# Fitting a minibinder to a helix of an OmpR/PhoB-type protein

A tryptophan stands out near one end of a long target helix, with several binder side chains gathered around its ring. The target is an OmpR/PhoB-type domain-containing protein from Methyloceanibacter caenitepidi, and the binder is a 94-residue helical miniprotein. All structures and outcomes here are computed predictions, so experiments might show something different.

Target sequence: MHVREAVGGFGMSTQAAEGPLDTEARYWRDQWERAQEALEHERERYTQLEALLKENDERWPDLGIPRAQETLLRVLYRREVATKEMLYHALYSERPDSDLPEQKIIDVQICKLRQNLPDADIQTSWGRGYYLSPKGREWLKAKVEGAQ

Starting binder: MRRRRRSRLVRRIVLRYKRLYRLLKKMFKHVPPEYRPPSWLYKKREELVKKLKKASSSSSEEVLELIKEFLELIEQLMKYFDKFMEEFFERRRR

Each variant is built on the reference, the best design so far. Swaps always name binder positions.

## L20R + L71Q

Q: Binder Leu20 touches target Ala38 and Leu39, while binder Leu71 lies against target Arg43 and Tyr46. Does L20R + L71Q gain or lose predicted affinity?

A: It loses affinity in the model and is dropped. No reliable pose emerges, but both swaps put polar groups where leucines sat, probably spoiling nonpolar packing.

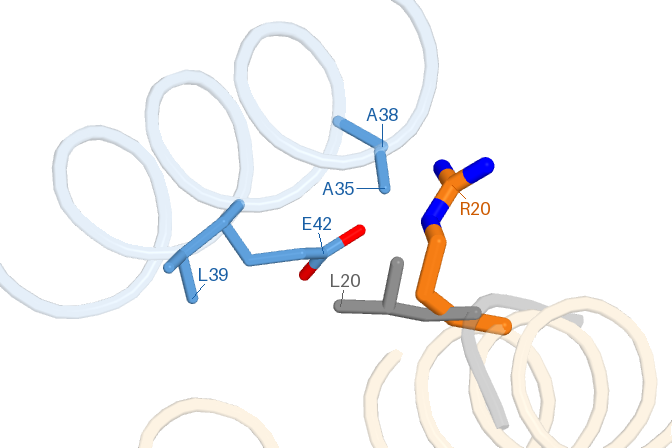
L20R near target Ala38, Leu39 and Glu42, with the old side chain gray, the new one orange and the target's residues blue. Each close-up shows one of several predicted models, with close polar atoms joined by dashes; only those that persist from model to model count as bonds in the text.

## R5E + E75Q

Q: Binder Arg5 has no lasting target contact, and binder Glu75 touches target Leu39 and salt-bridges to Arg43. How does predicted binding shift, if at all, with R5E + E75Q?

A: It barely shifts, so the reference stays. Binder Gln75 hydrogen-bonds to target Arg43, which may compensate for the lost salt bridge and Leu39 contact.

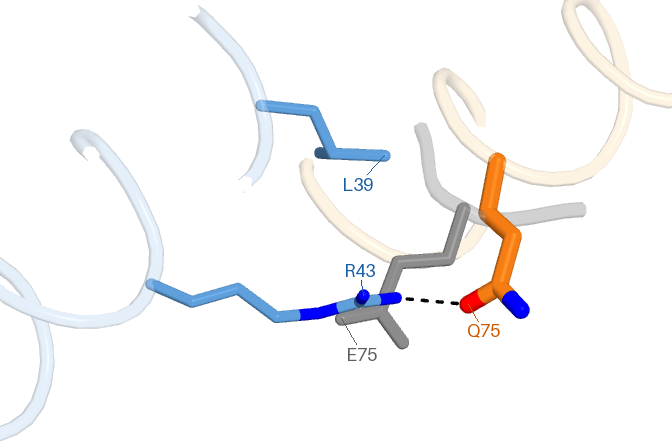
E75Q beside target Leu39 and Arg43.

## R6Y + E75K

Q: Binder Arg6 grazes target Leu53, and binder Glu75 pairs with target Arg43. Could R6Y + E75K boost affinity?

A: No, it is predicted to reduce binding and is set aside. The binder's placement is uncertain, though repulsion between its Lys75 and target Arg43 is a plausible cause.

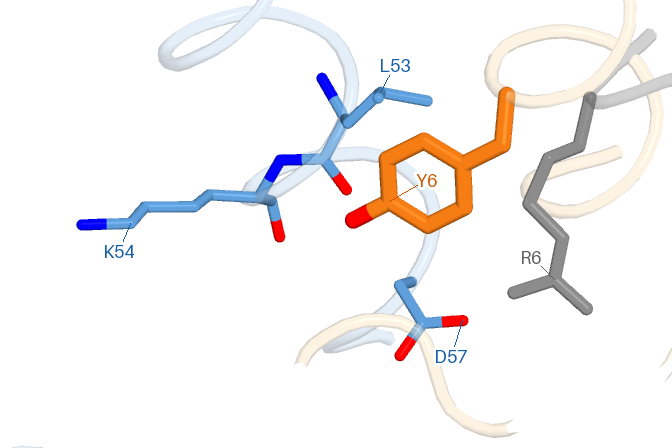
R6Y near target Leu53, Lys54 and Asp57.

## M27W + E75A

Q: Binder Met27 rests on target Gln31 and Ala35, and binder Glu75 on target Leu39 and Arg43. Is M27W + E75A predicted to bind more tightly or more loosely than the reference?

A: More loosely, so the reference holds. There is no trustworthy pose to inspect. Tryptophan may be too bulky here, and alanine cannot offer target Arg43 a polar partner.

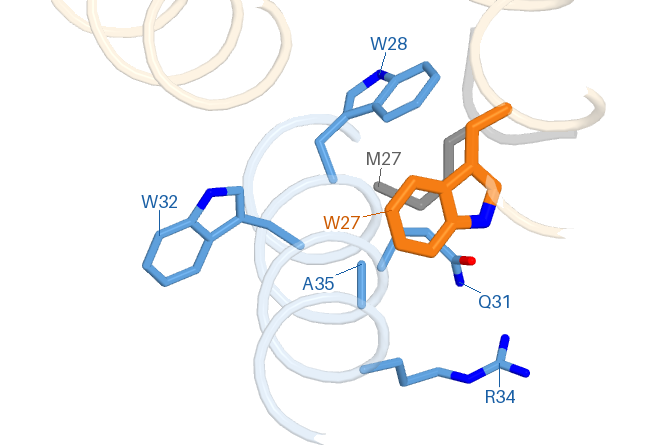
M27W among target Trp28, Gln31 and Ala35.

## R2H + R16Q + E75Q

Q: Binder Arg2 makes no regular contact, Arg16 lies against target Glu42 and Arg45, and binder Glu75 bridges to target Arg43. Does R2H + R16Q + E75Q gain or lose affinity?

A: It loses predicted affinity and is discarded, with no dependable pose. Since E75Q was tolerated earlier and position 2 offers little contact, suspicion falls on R16Q.

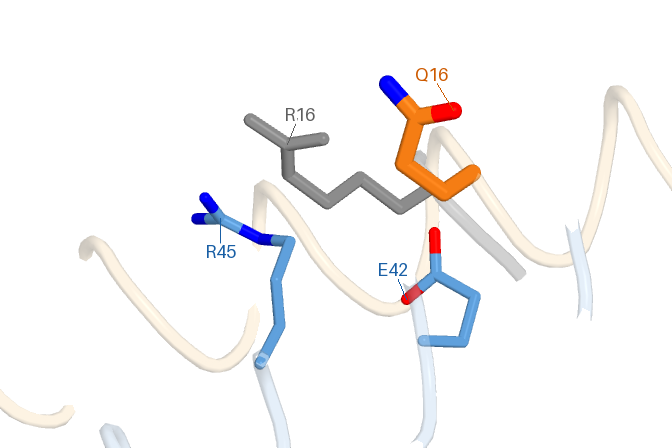
R16Q beside target Glu42 and Arg45.

## S60N + M78V

Q: Binder Ser60 touches target Leu53, and binder Met78 spans target Ala35, Gln36 and Leu39. Can you tell how predicted binding shifts with S60N + M78V?

A: It shifts upward, and this variant becomes the reference. Binder Asn60 adds a hydrogen bond to the backbone of target Leu53, while binder Val78 touches only target Leu39. A few contacts elsewhere disappear. The new bond may help, or the smaller valine may let the helices settle better.

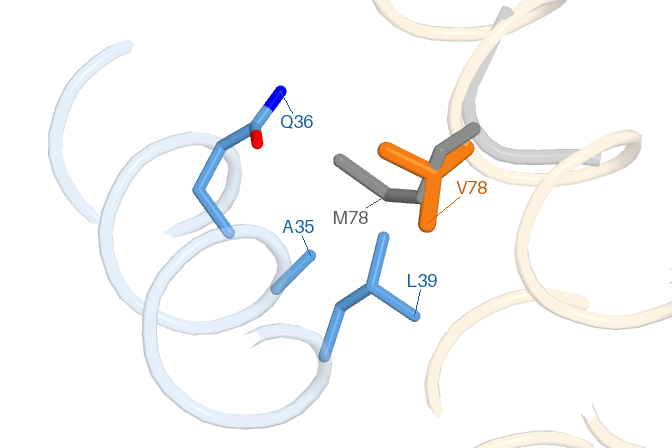
M78V facing target Ala35, Gln36 and Leu39.

## L15R + S58M

Q: Neither Leu15 nor Ser58 of the binder consistently reaches the target. Could L15R + S58M boost affinity?

A: No, computed binding stays about level, and neither swap is kept. The new side chains also make no stable contact, which probably explains the result.

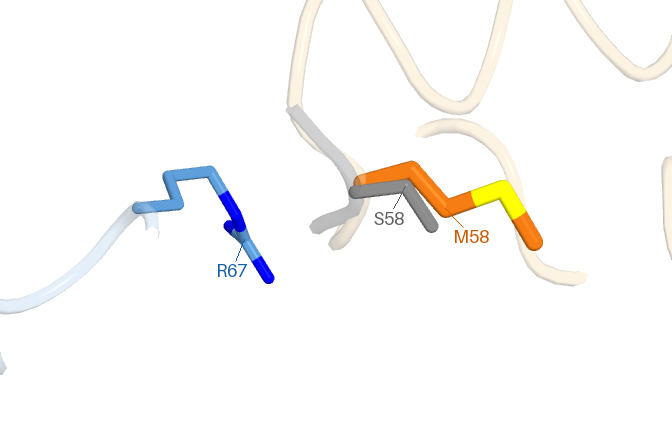
S58M with target Arg67.

## R16E + L64I + R92N

Q: Binder Arg16 now salt-bridges to target Glu42, and binder Arg92 to target Glu24. Binder Leu64 nestles among target Tyr46, Leu49, Glu50, Leu53 and Lys54. Is R16E + L64I + R92N a tighter or looser binder than the reference?

A: Far looser, by prediction, and it is dropped. Without a credible pose, the causes are inferred: binder Glu16 may repel target Glu42, isoleucine's branching may fit poorly, and asparagine cannot form a salt bridge.

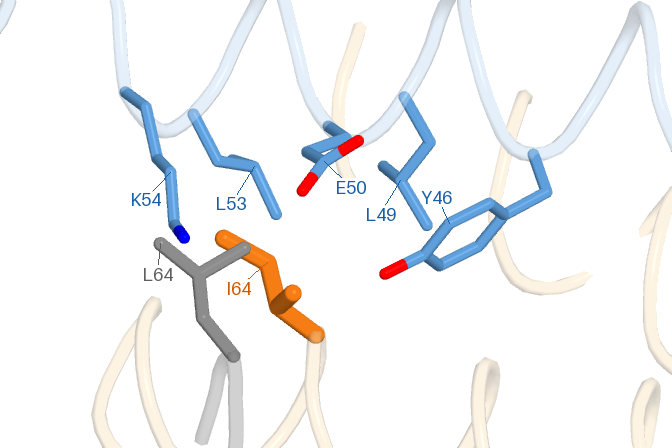
L64I among target Tyr46, Leu49, Glu50 and Leu53.

## V78T + F89M + R92E

Q: Binder Val78, Phe89 and Arg92 meet target Leu39, Arg29 and Glu24, respectively. Tell me whether V78T + F89M + R92E gains or loses affinity.

A: It loses modelled affinity, so the reference remains. Binder Thr78 and Met89 keep the same partners, but Glu92 loses the salt bridge and sits on target Ala25, near Asp22. Repulsion between the acids is a likely cost, though the other swaps may contribute.

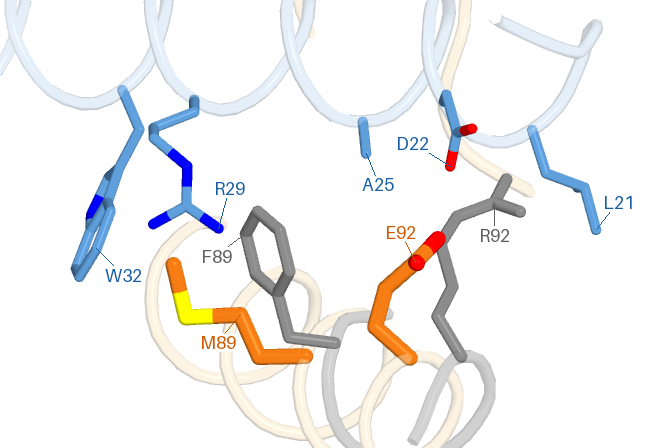
R92E and F89M near target Asp22, Ala25 and Arg29.

## R16Q + Y17F

Q: Binder Arg16 pairs with target Glu42 beside Arg45, and binder Tyr17 also touches that glutamate. How does predicted binding shift, if at all, with R16Q + Y17F?

A: It shifts downward, and the variant is left behind. Both positions keep their packing partners, but the salt bridge goes and the binder moves. Every variant lacking binder Arg16 has fared worse, suggesting its charge matters, although the missing tyrosine hydroxyl could matter too.

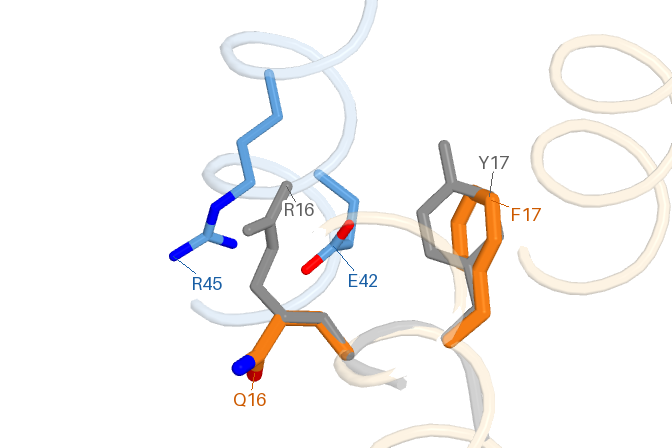
R16Q and Y17F beside target Glu42 and Arg45.

## M27E + K68R + D82T

Q: Binder Met27 touches target Gln31, binder Lys68 leans on target Tyr46, and binder Asp82 hydrogen-bonds to target Trp32 and Gln36. Could M27E + K68R + D82T strengthen binding?

A: No, it is expected to stay about level, and the reference is unchanged. Binder Glu27 gains a hydrogen bond to target Tyr27, while binder Arg68 and Thr82 preserve the old interactions. The contacts do not explain why the extra bond brings no gain.

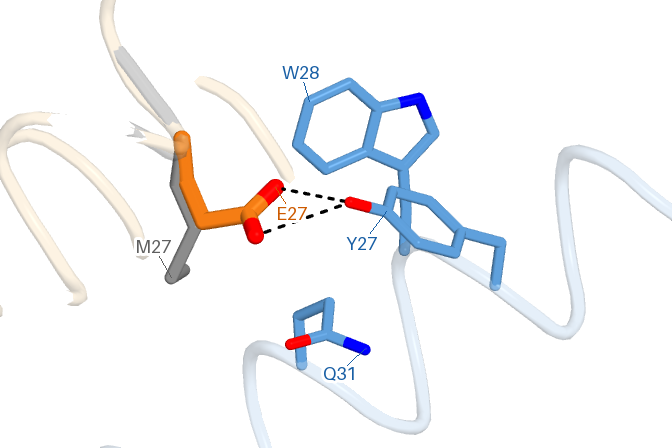
M27E with target Tyr27, Trp28 and Gln31.

## L23F + M27E

Q: Binder Leu23 only brushes target Gln31, on which binder Met27 rests. Relative to the reference, is L23F + M27E predicted to be tighter or looser?

A: Tighter, and it becomes the reference. Binder Phe23 covers target Gln31, Arg34 and Ala35, and binder Glu27 hydrogen-bonds to target Tyr27. Binder Arg92 also gains a salt bridge to target Asp22. Because M27E brought no gain in other company, the ring filling spare space may be the difference, though no variant isolates it.

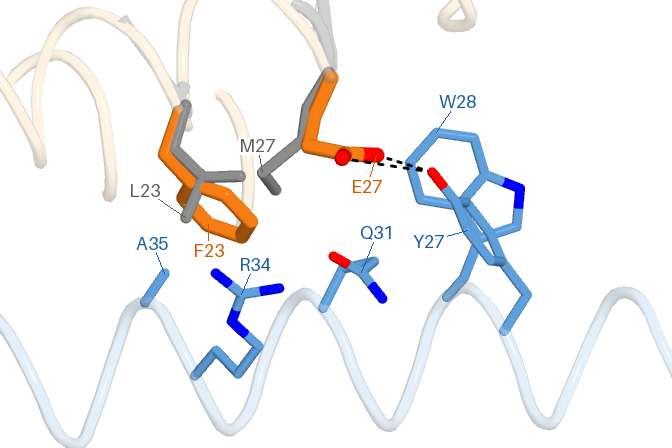
L23F and M27E along target Tyr27, Gln31, Arg34 and Ala35.

## F81Y + D82L + K83R

Q: Binder Phe81 contacts target Trp28, Gln31, Trp32 and Ala35. Binder Asp82 hydrogen-bonds to target Trp32 and Gln36, while binder Lys83 has no settled partner. Does F81Y + D82L + K83R gain or lose affinity?

A: It loses computed affinity and is not kept. Binder Leu82 touches target Trp32 but forfeits the hydrogen bonds that threonine preserved, a probable cost. Binder Tyr81 also loses target Ala35, and the salt bridge to target Asp22 disappears.

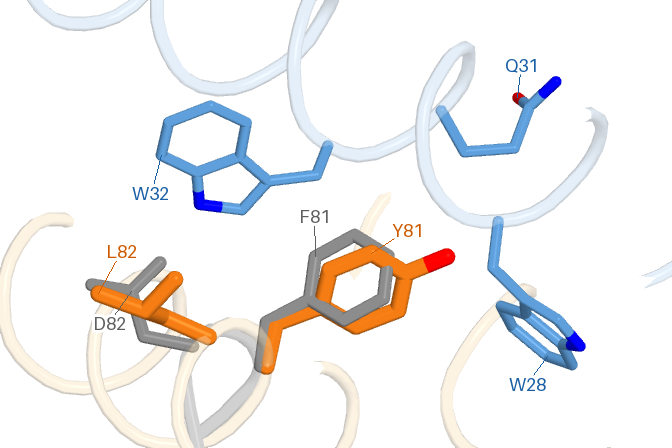
F81Y and D82L against target Trp28, Gln31 and Trp32.

## V31Q + S57K

Q: Binder Val31 sits against target Trp28, and binder Ser57 skims target Lys141. Which way, if any, does predicted binding move with V31Q + S57K?

A: It hardly moves, so the reference stands. Binder Gln31 still meets target Trp28, and binder Lys57 finds no lasting partner. Both positions appear to tolerate these swaps.

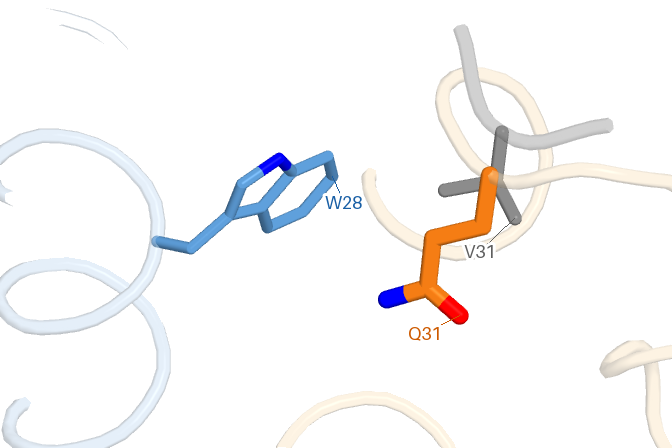
V31Q beside target Trp28.

## S56D + I67L + F88Y

Q: Binder Ser56 makes no stable contact, Ile67 touches target Tyr46, and binder Phe88 lies over target Glu24, Ala25 and Trp28. Could S56D + I67L + F88Y boost affinity?

A: Yes, it is predicted to boost binding, and the swaps are kept. Binder Tyr88 retains the ring's contacts and adds a hydrogen bond to target Glu24. Binder Leu67 still meets target Tyr46, binder Asp56 remains unengaged, and binder Glu27 gains a hydrogen bond to target Gln31. The added hydroxyl is a plausible contributor, but it is not tested alone.

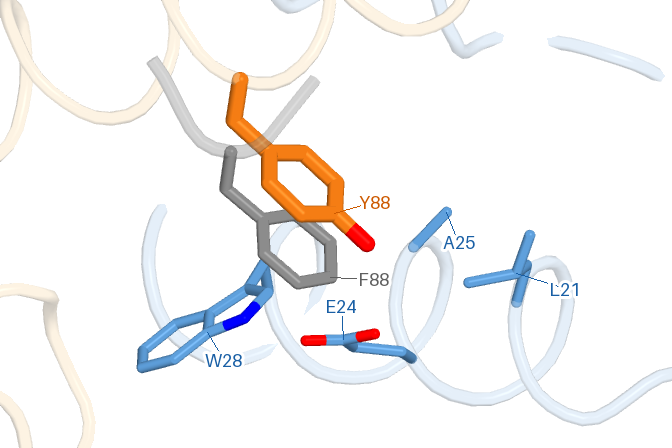
F88Y with target Glu24, Ala25 and Trp28.

## S60N + M78V + L23F + M27E + S56D + I67L + F88Y

This last variant is the best overall, and its predicted binding is far better than that of the starting design.

Final binder: MRRRRRSRLVRRIVLRYKRLYRFLKKEFKHVPPEYRPPSWLYKKREELVKKLKKADSSSNEEVLELLKEFLELIEQLVKYFDKFMEEYFERRRR

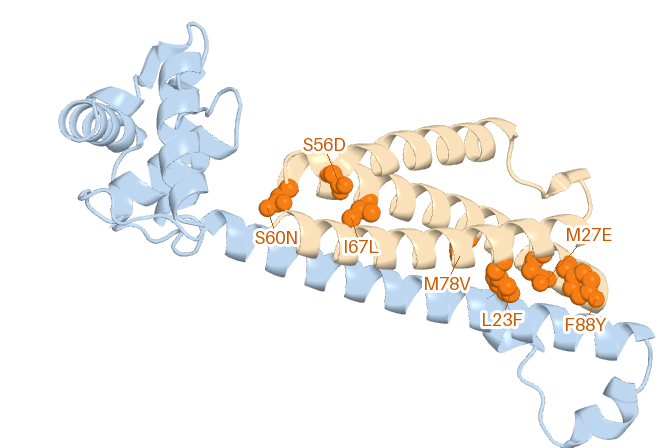
The final complex, with the target pale blue, the binder pale orange and side chains that differ from the start as orange spheres.

## What this target wants

The predictions favor a nonpolar stripe along the target helix. Binder Phe81, Phe84, Met85 and Tyr88 surround target Trp28, and binder Phe23 covers target Gln31, Arg34 and Ala35. Binder Leu20, Val78, Leu71, Leu67 and Leu64 continue the stripe from target Ala38 to Leu53.

They also favor matched polar partners along its edges. On the binder, that means arginine at 16 and 92 near target acids, glutamate or glutamine at 75 facing target Arg43, and hydrogen-bonding side chains at 27, 60, 82 and 88.

Variants predicted to bind less well carry acids at binder positions 16 or 92, glutamine at 16, lysine or alanine at 75, polar residues at 20 and 71, or leucine at 82. These are best avoided, although each comes with other swaps and its individual cost is uncertain.